# Designing a minibinder for a phage tail protein

The binder covers a patch on a phage tail protein from Pseudomonadota where helical turns and a connecting loop lie beside a strand. The patch mixes aromatic rings with acidic and basic side chains.

Target sequence: MNYARIDGGKVVEIILPATDEDGADIAIERRFHPDFVATLVPIPAGQEVATGDTWSEADGFEPPPPPPAPTADHVKATRDALLAEATLRIAPLQDAADLDDATAAETALLKLWKQYRVALSRIEQQAGFPGAVVWPTVVS

Starting design, a helical minibinder of 67 residues: SEERQIEAGRELFRRIFEELKSDPDAAEEALFEAAREIHENKRLTSEVRSAIFAIYLEFEDLVDALR

In silico complex, binder last:
Amino acid sequence: MNYARIDGGKVVEIILPATDEDGADIAIERRFHPDFVATLVPIPAGQEVATGDTWSEADGFEPPPPPPAPTADHVKATRDALLAEATLRIAPLQDAADLDDATAAETALLKLWKQYRVALSRIEQQAGFPGAVVWPTVVS
Amino acid sequence: SEERQIEAGRELFRRIFEELKSDPDAAEEALFEAAREIHENKRLTSEVRSAIFAIYLEFEDLVDALR
């Protein structure tokens, strides 16, 4: 019989069975102080329970809630940071192009970075904005 | 070390038993209170707590034998 140790409605430890020197299971009450045993909930056979799961008498064991979805403000702040980086990468490539001094590799990179920057500028037009945006990459 | 933690618990129970064995009810109460303080010690792993509790049960049996 596995037990989950509960603290503040959260599974903080999984207690595995122990056996005595004869291979017989030791009752949980003979392994721990009664106050510790009072914090334990038996895990039904075949049920997977991990640390971080929640426990309540009403709901039983539940996986932890998903993290909150990003807000529009958070996505726009991330996009603006990526725009600034792209602008720093584009500037010397654009200078080389303007001076008729760009290599073929520099010309190709310039195009890829510009395509990336355009996709970033359009992040708010995605159907999944803000909670399920697909972030552009330079190589896409 | 975990071994030193376990031996410190054993020595605590031994001292309680030797000092109170003439009064088994007082010995049992003192042993149980000592076991509870160990249970509340945040620095001990559940493995060490369990090992010390097994030792507590040995001393509880010794007290019962005095009745």

All structures and binding outcomes here are computer predictions, based on a model's assessment of the interface rather than on measurement. Each trial compares a variant with the reference, the best design up to that point.

## The face of helix 3 and its surroundings

Q: Binder R49, on helix 3, lies near the like charge of target R5. Does R49W help or hurt predicted binding?

A: It hurts. The variant cannot be placed reliably on the target. Tryptophan removes the charge, but its rigid rings may fit poorly here.

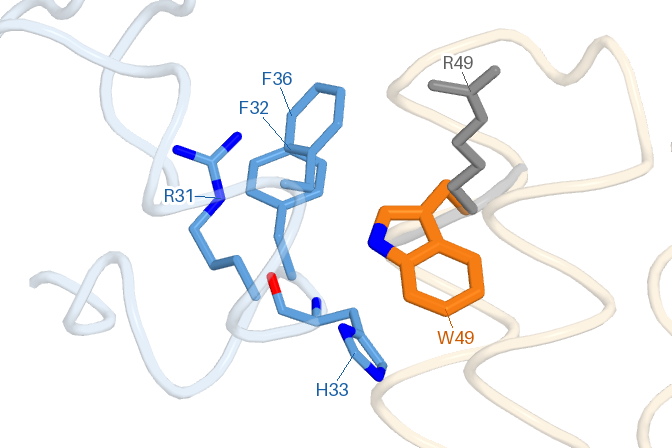
R49W laid onto the reference pose, with the old side chain gray, the new one orange and target R31, F32, H33 and F36 blue. In every panel, a dashed line is a polar contact in that particular model; the text counts only contacts that most of the models share.

Q: Binder S50 hydrogen-bonds to the backbone of target R31 and touches target F32. Is S50D likely to harm binding?

A: Yes, it is predicted to be harmful. No dependable pose emerges. Aspartate cannot donate a hydrogen bond as serine can, which may matter.

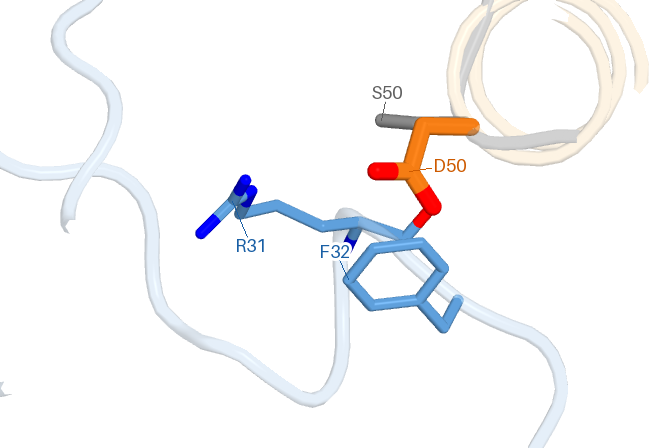
S50D laid onto the reference pose, with target R31 and F32.

Q: Binder F53 lies against the target stretch from R30 to P34. Does F53I raise, lower or preserve binding?

A: It lowers predicted binding, and the pose is uncertain. A smaller, branched side chain probably cannot cover this stretch as a flat ring does.

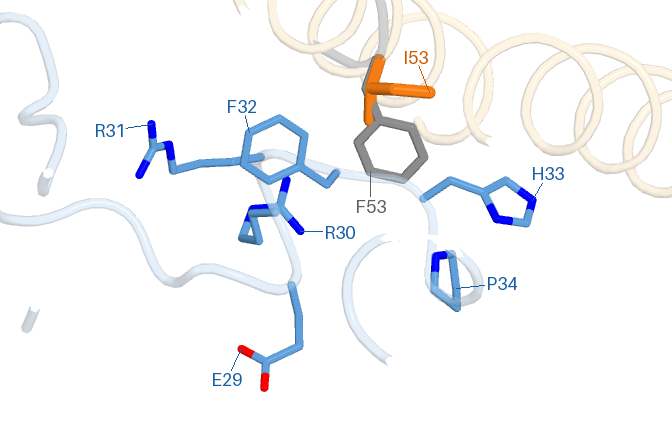
F53I laid onto the reference pose, with target E29 through P34.

Q: Binder R36, on helix 2, touches target H33, binder R49 is near target R5, and binder L57 touches target R30. Which binds more tightly, R36I/R49Q/L57K or the reference?

A: The reference is predicted to. With no reliable pose and three simultaneous substitutions, this trial cannot assign the loss to any one.

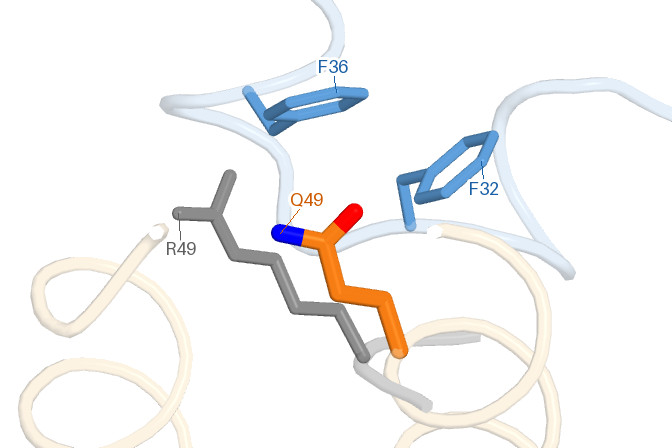
R49Q laid onto the reference pose, with target F32 and F36.

Q: Binder S46 hydrogen-bonds to target E13 and rests against target F32. Does S46W help or hurt?

A: It hurts in the prediction, leaving the placement unresolved. Tryptophan lacks the hydroxyl and is probably too bulky for this spot.

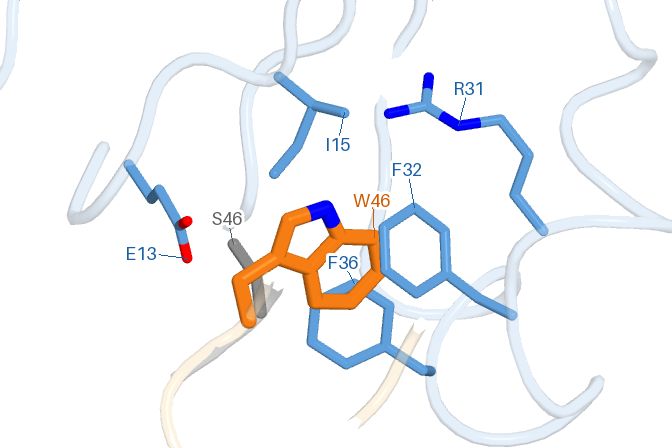
S46W laid onto the reference pose, with target E13, I15, R31, F32 and F36.

Q: The ring of binder F53 spans target R30 to P34. Is F53Y likely to be harmful?

A: No, it is predicted to be beneficial, and F53Y is carried forward. Y53 touches target R30 through H33, though not P34. Its hydroxyl may suit the polar surroundings, but no new hydrogen bond appears to explain the gain.

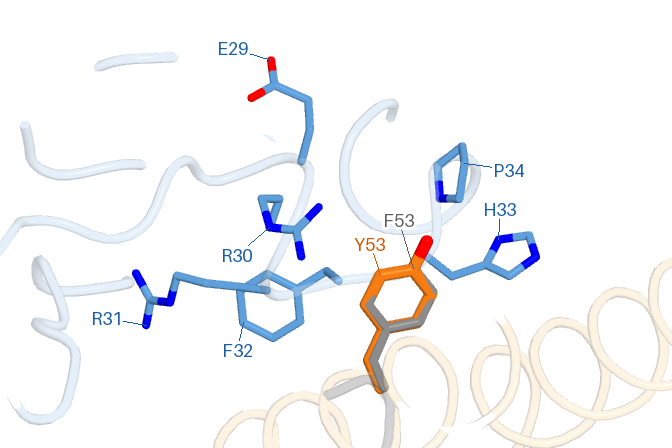
F53Y with target E29 through P34.

## Around the target's aromatic patch

Q: Consider S46A, at the binder serine that meets target E13 and F32. Does it raise, lower or preserve binding?

A: It lowers computed binding, with no trustworthy pose. Alanine is small enough to fit, so the missing hydrogen bond is the likely cost.

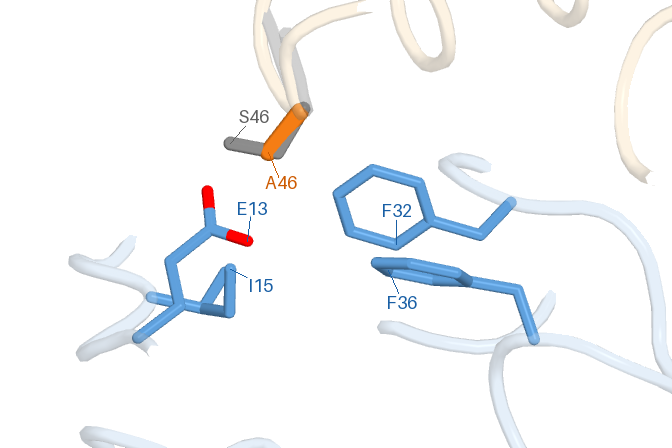
S46A with target E13, I15, F32 and F36.

Q: Binder H39, on helix 2, contacts target H33, D35 and F36. Compare H39Q with the reference: which binds more tightly?

A: The reference, by prediction. The variant's arrangement is uncertain, so its contacts offer no explanation.

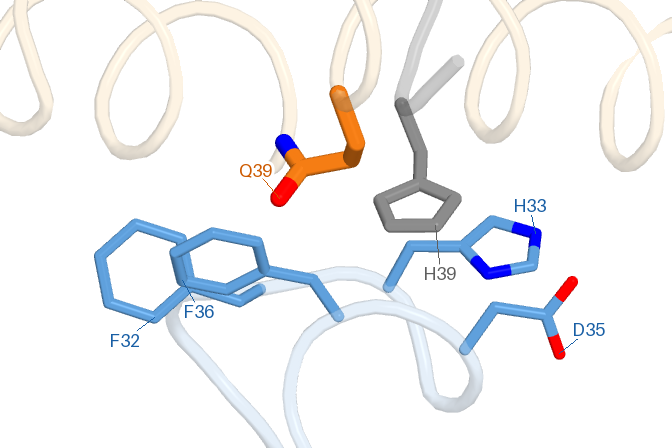
H39Q with target F32, H33, D35 and F36.

Q: Binder S46 offers its hydroxyl to target E13, beside target F32. Does S46N help or hurt?

A: It hurts modelled binding, although N46 keeps both contacts. Binder H39 trades its contact with target D35 for one with target F32 and a hydrogen bond to the target H33 backbone. Binder R36 now touches target D35, and binder R49 is no longer near target R5. The larger amide may shift the interface, but these changes do not clearly explain the loss.

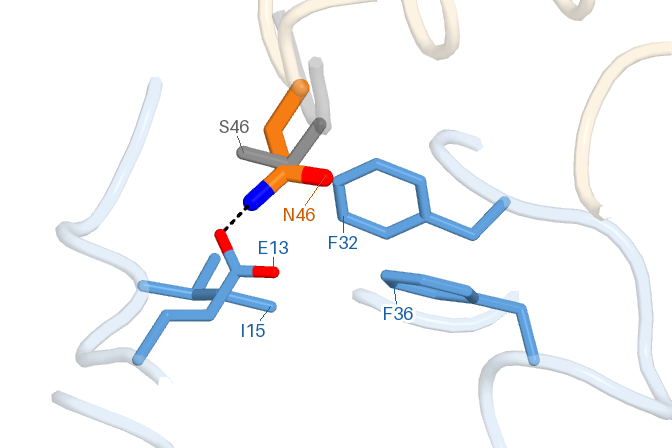
S46N with target E13, I15, F32 and F36.

Q: Binder L57 leans on target R30. Is L57K alone likely to harm binding?

A: Yes, the predicted harm is large, and no reliable pose remains. Leucine can lie along arginine's carbon chain, whereas lysine probably brings charge repulsion.

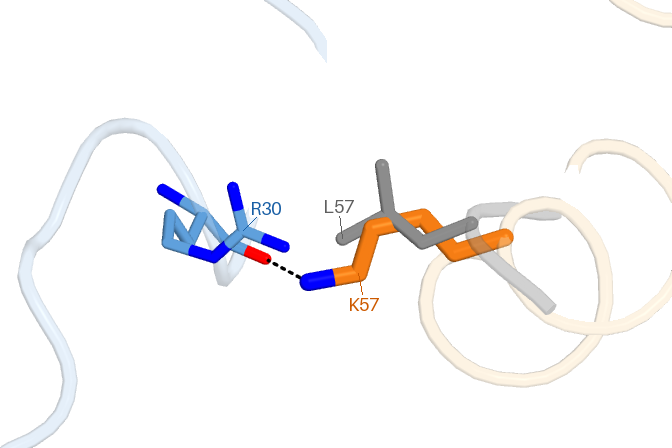
L57K with target R30.

Q: Consider S46Q, where the binder's serine contacts target E13 and F32. Does it raise, lower or preserve binding?

A: It sharply lowers predicted binding, leaving the complex ill-defined. Glutamine can form hydrogen bonds, but is probably too long for this site.

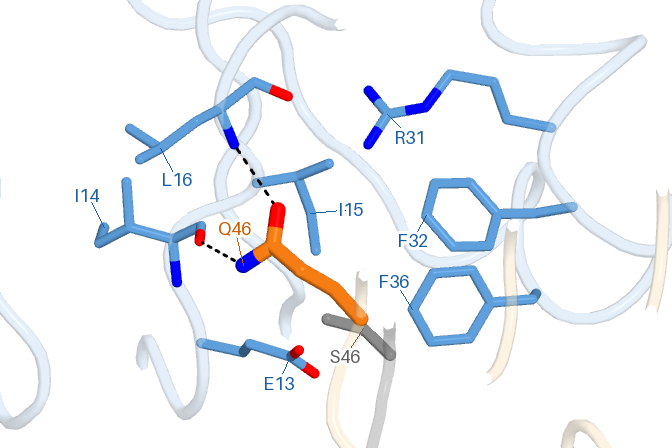
S46Q with target E13 through L16, R31, F32 and F36.

Q: In the current reference, binder R49 touches target F32 and F36 and remains near target R5. Which binds more tightly, R49K or the reference?

A: The R49K variant, by a wide predicted margin, and it becomes the reference. K49 touches only target F36 and is no longer close to R5. Lysine is still positive, but its shorter, slimmer chain may ease the repulsion without tryptophan's bulk.

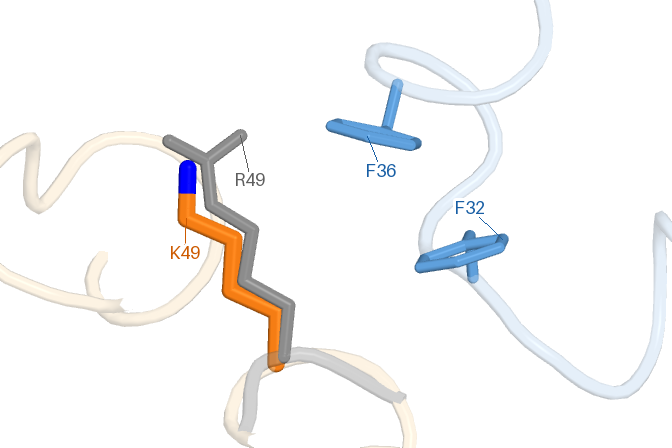
R49K with target F32 and F36.

Q: Binder S50 meets the backbone of target R31 and lies against target F32. Does S50Y help or hurt?

A: It hurts predicted binding badly, and no convincing pose is found. A large ring probably cannot fit so close to the target's backbone.

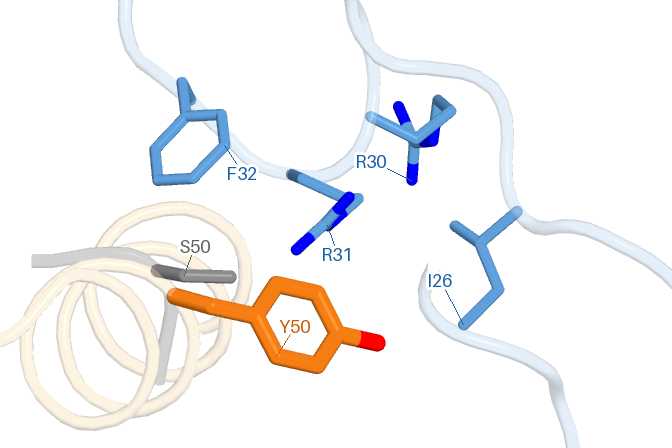
S50Y with target I26, R30, R31 and F32.

## Across the binder's helices

Q: Binder A26, on helix 2, has no steady target contact. Binder S46 meets target E13 and F32, and binder Y53 covers target R30 through H33. Is A26E/S46A/Y53F likely to be harmful?

A: Yes, it is predicted to be very harmful. E26 gains no contact and F53 covers the same residues, while A46 touches target F32 but loses the bond to E13. Earlier trials favor both serine at 46 and tyrosine at 53, so both substitutions may contribute. A26E is not tested alone.

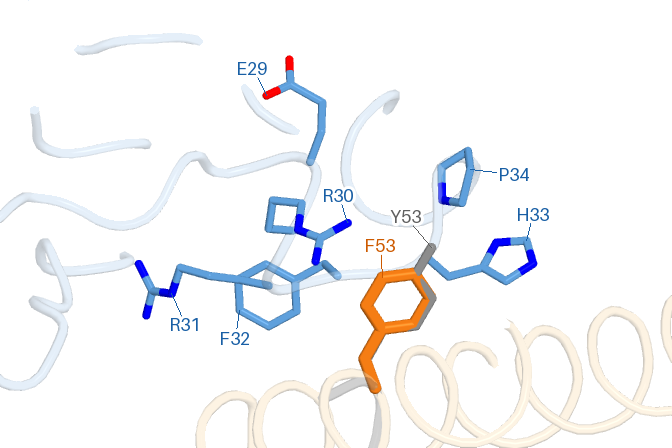
Y53F with target E29 through P34.

Q: Binder F32, on helix 2, touches target H33 and P34. Binder H39 touches target H33, D35 and F36, and binder S50 meets target F32 and the R31 backbone. Does F32D/H39E/S50E raise, lower or preserve binding?

A: It raises predicted binding, and all three substitutions are kept. D32 has no steady contact, and E39 retains target H33 and F36. E50 rests against target R31 and F32, replacing the backbone bond with a salt bridge to R31. Elsewhere, binder S46 switches from target F32 to F36, binder Y53 adds target P34, and binder R36 loses target H33.

Glutamate at 50 may reach the arginine better than the shorter aspartate, while bending as tyrosine cannot. Still, no single substitution can be credited.

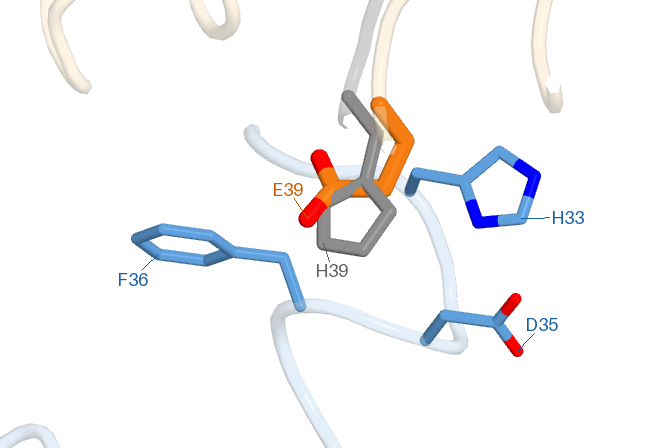
H39E with target H33, D35 and F36.

Q: Binder E7, on helix 1, makes no lasting target contact. Which binds more tightly, E7R or the reference?

A: Neither; they look equivalent in the prediction, so the reference stays. R7 makes no lasting contact either, which probably explains why the charge reversal matters little.

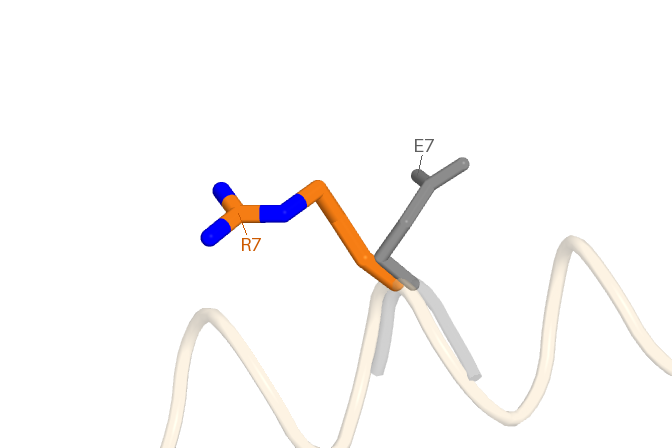
E7R, with no target residue near enough to draw.

## The interface as a whole

The best design carries F32D/H39E/R49K/S50E/F53Y. Its predicted binding is far better than that of the start, and its interface is modelled with confidence.

Final sequence: SEERQIEAGRELFRRIFEELKSDPDAAEEALDEAAREIEENKRLTSEVKEAIYAIYLEFEDLVDALR

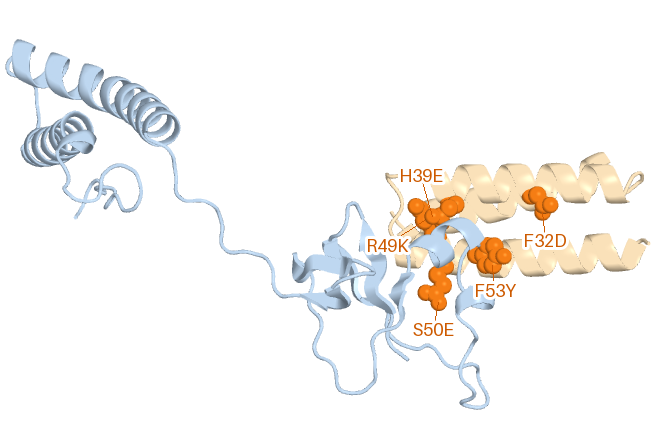
The final complex, with the target pale blue, the binder pale orange and side chains that differ from the start as orange spheres.

The predictions favor an interface carried mainly by helix 3. Binder position 53 wants an aromatic ring across target R30 to P34, preferably tyrosine. Position 46 wants serine's small hydroxyl for target E13, and position 57 favors leucine over lysine against target R30. Lysine is the best residue tried at 49, although it is not among the final design's steady contacts.

Glutamate at 50 pairs with target R31, and glutamate at 39 lies against target H33 and F36, but these two are supported only together with F32D.

The predictions argue against alanine or larger side chains at 46, tryptophan at 49, aspartate or tyrosine at 50, isoleucine at 53, glutamine at 39, and a positive charge at 57.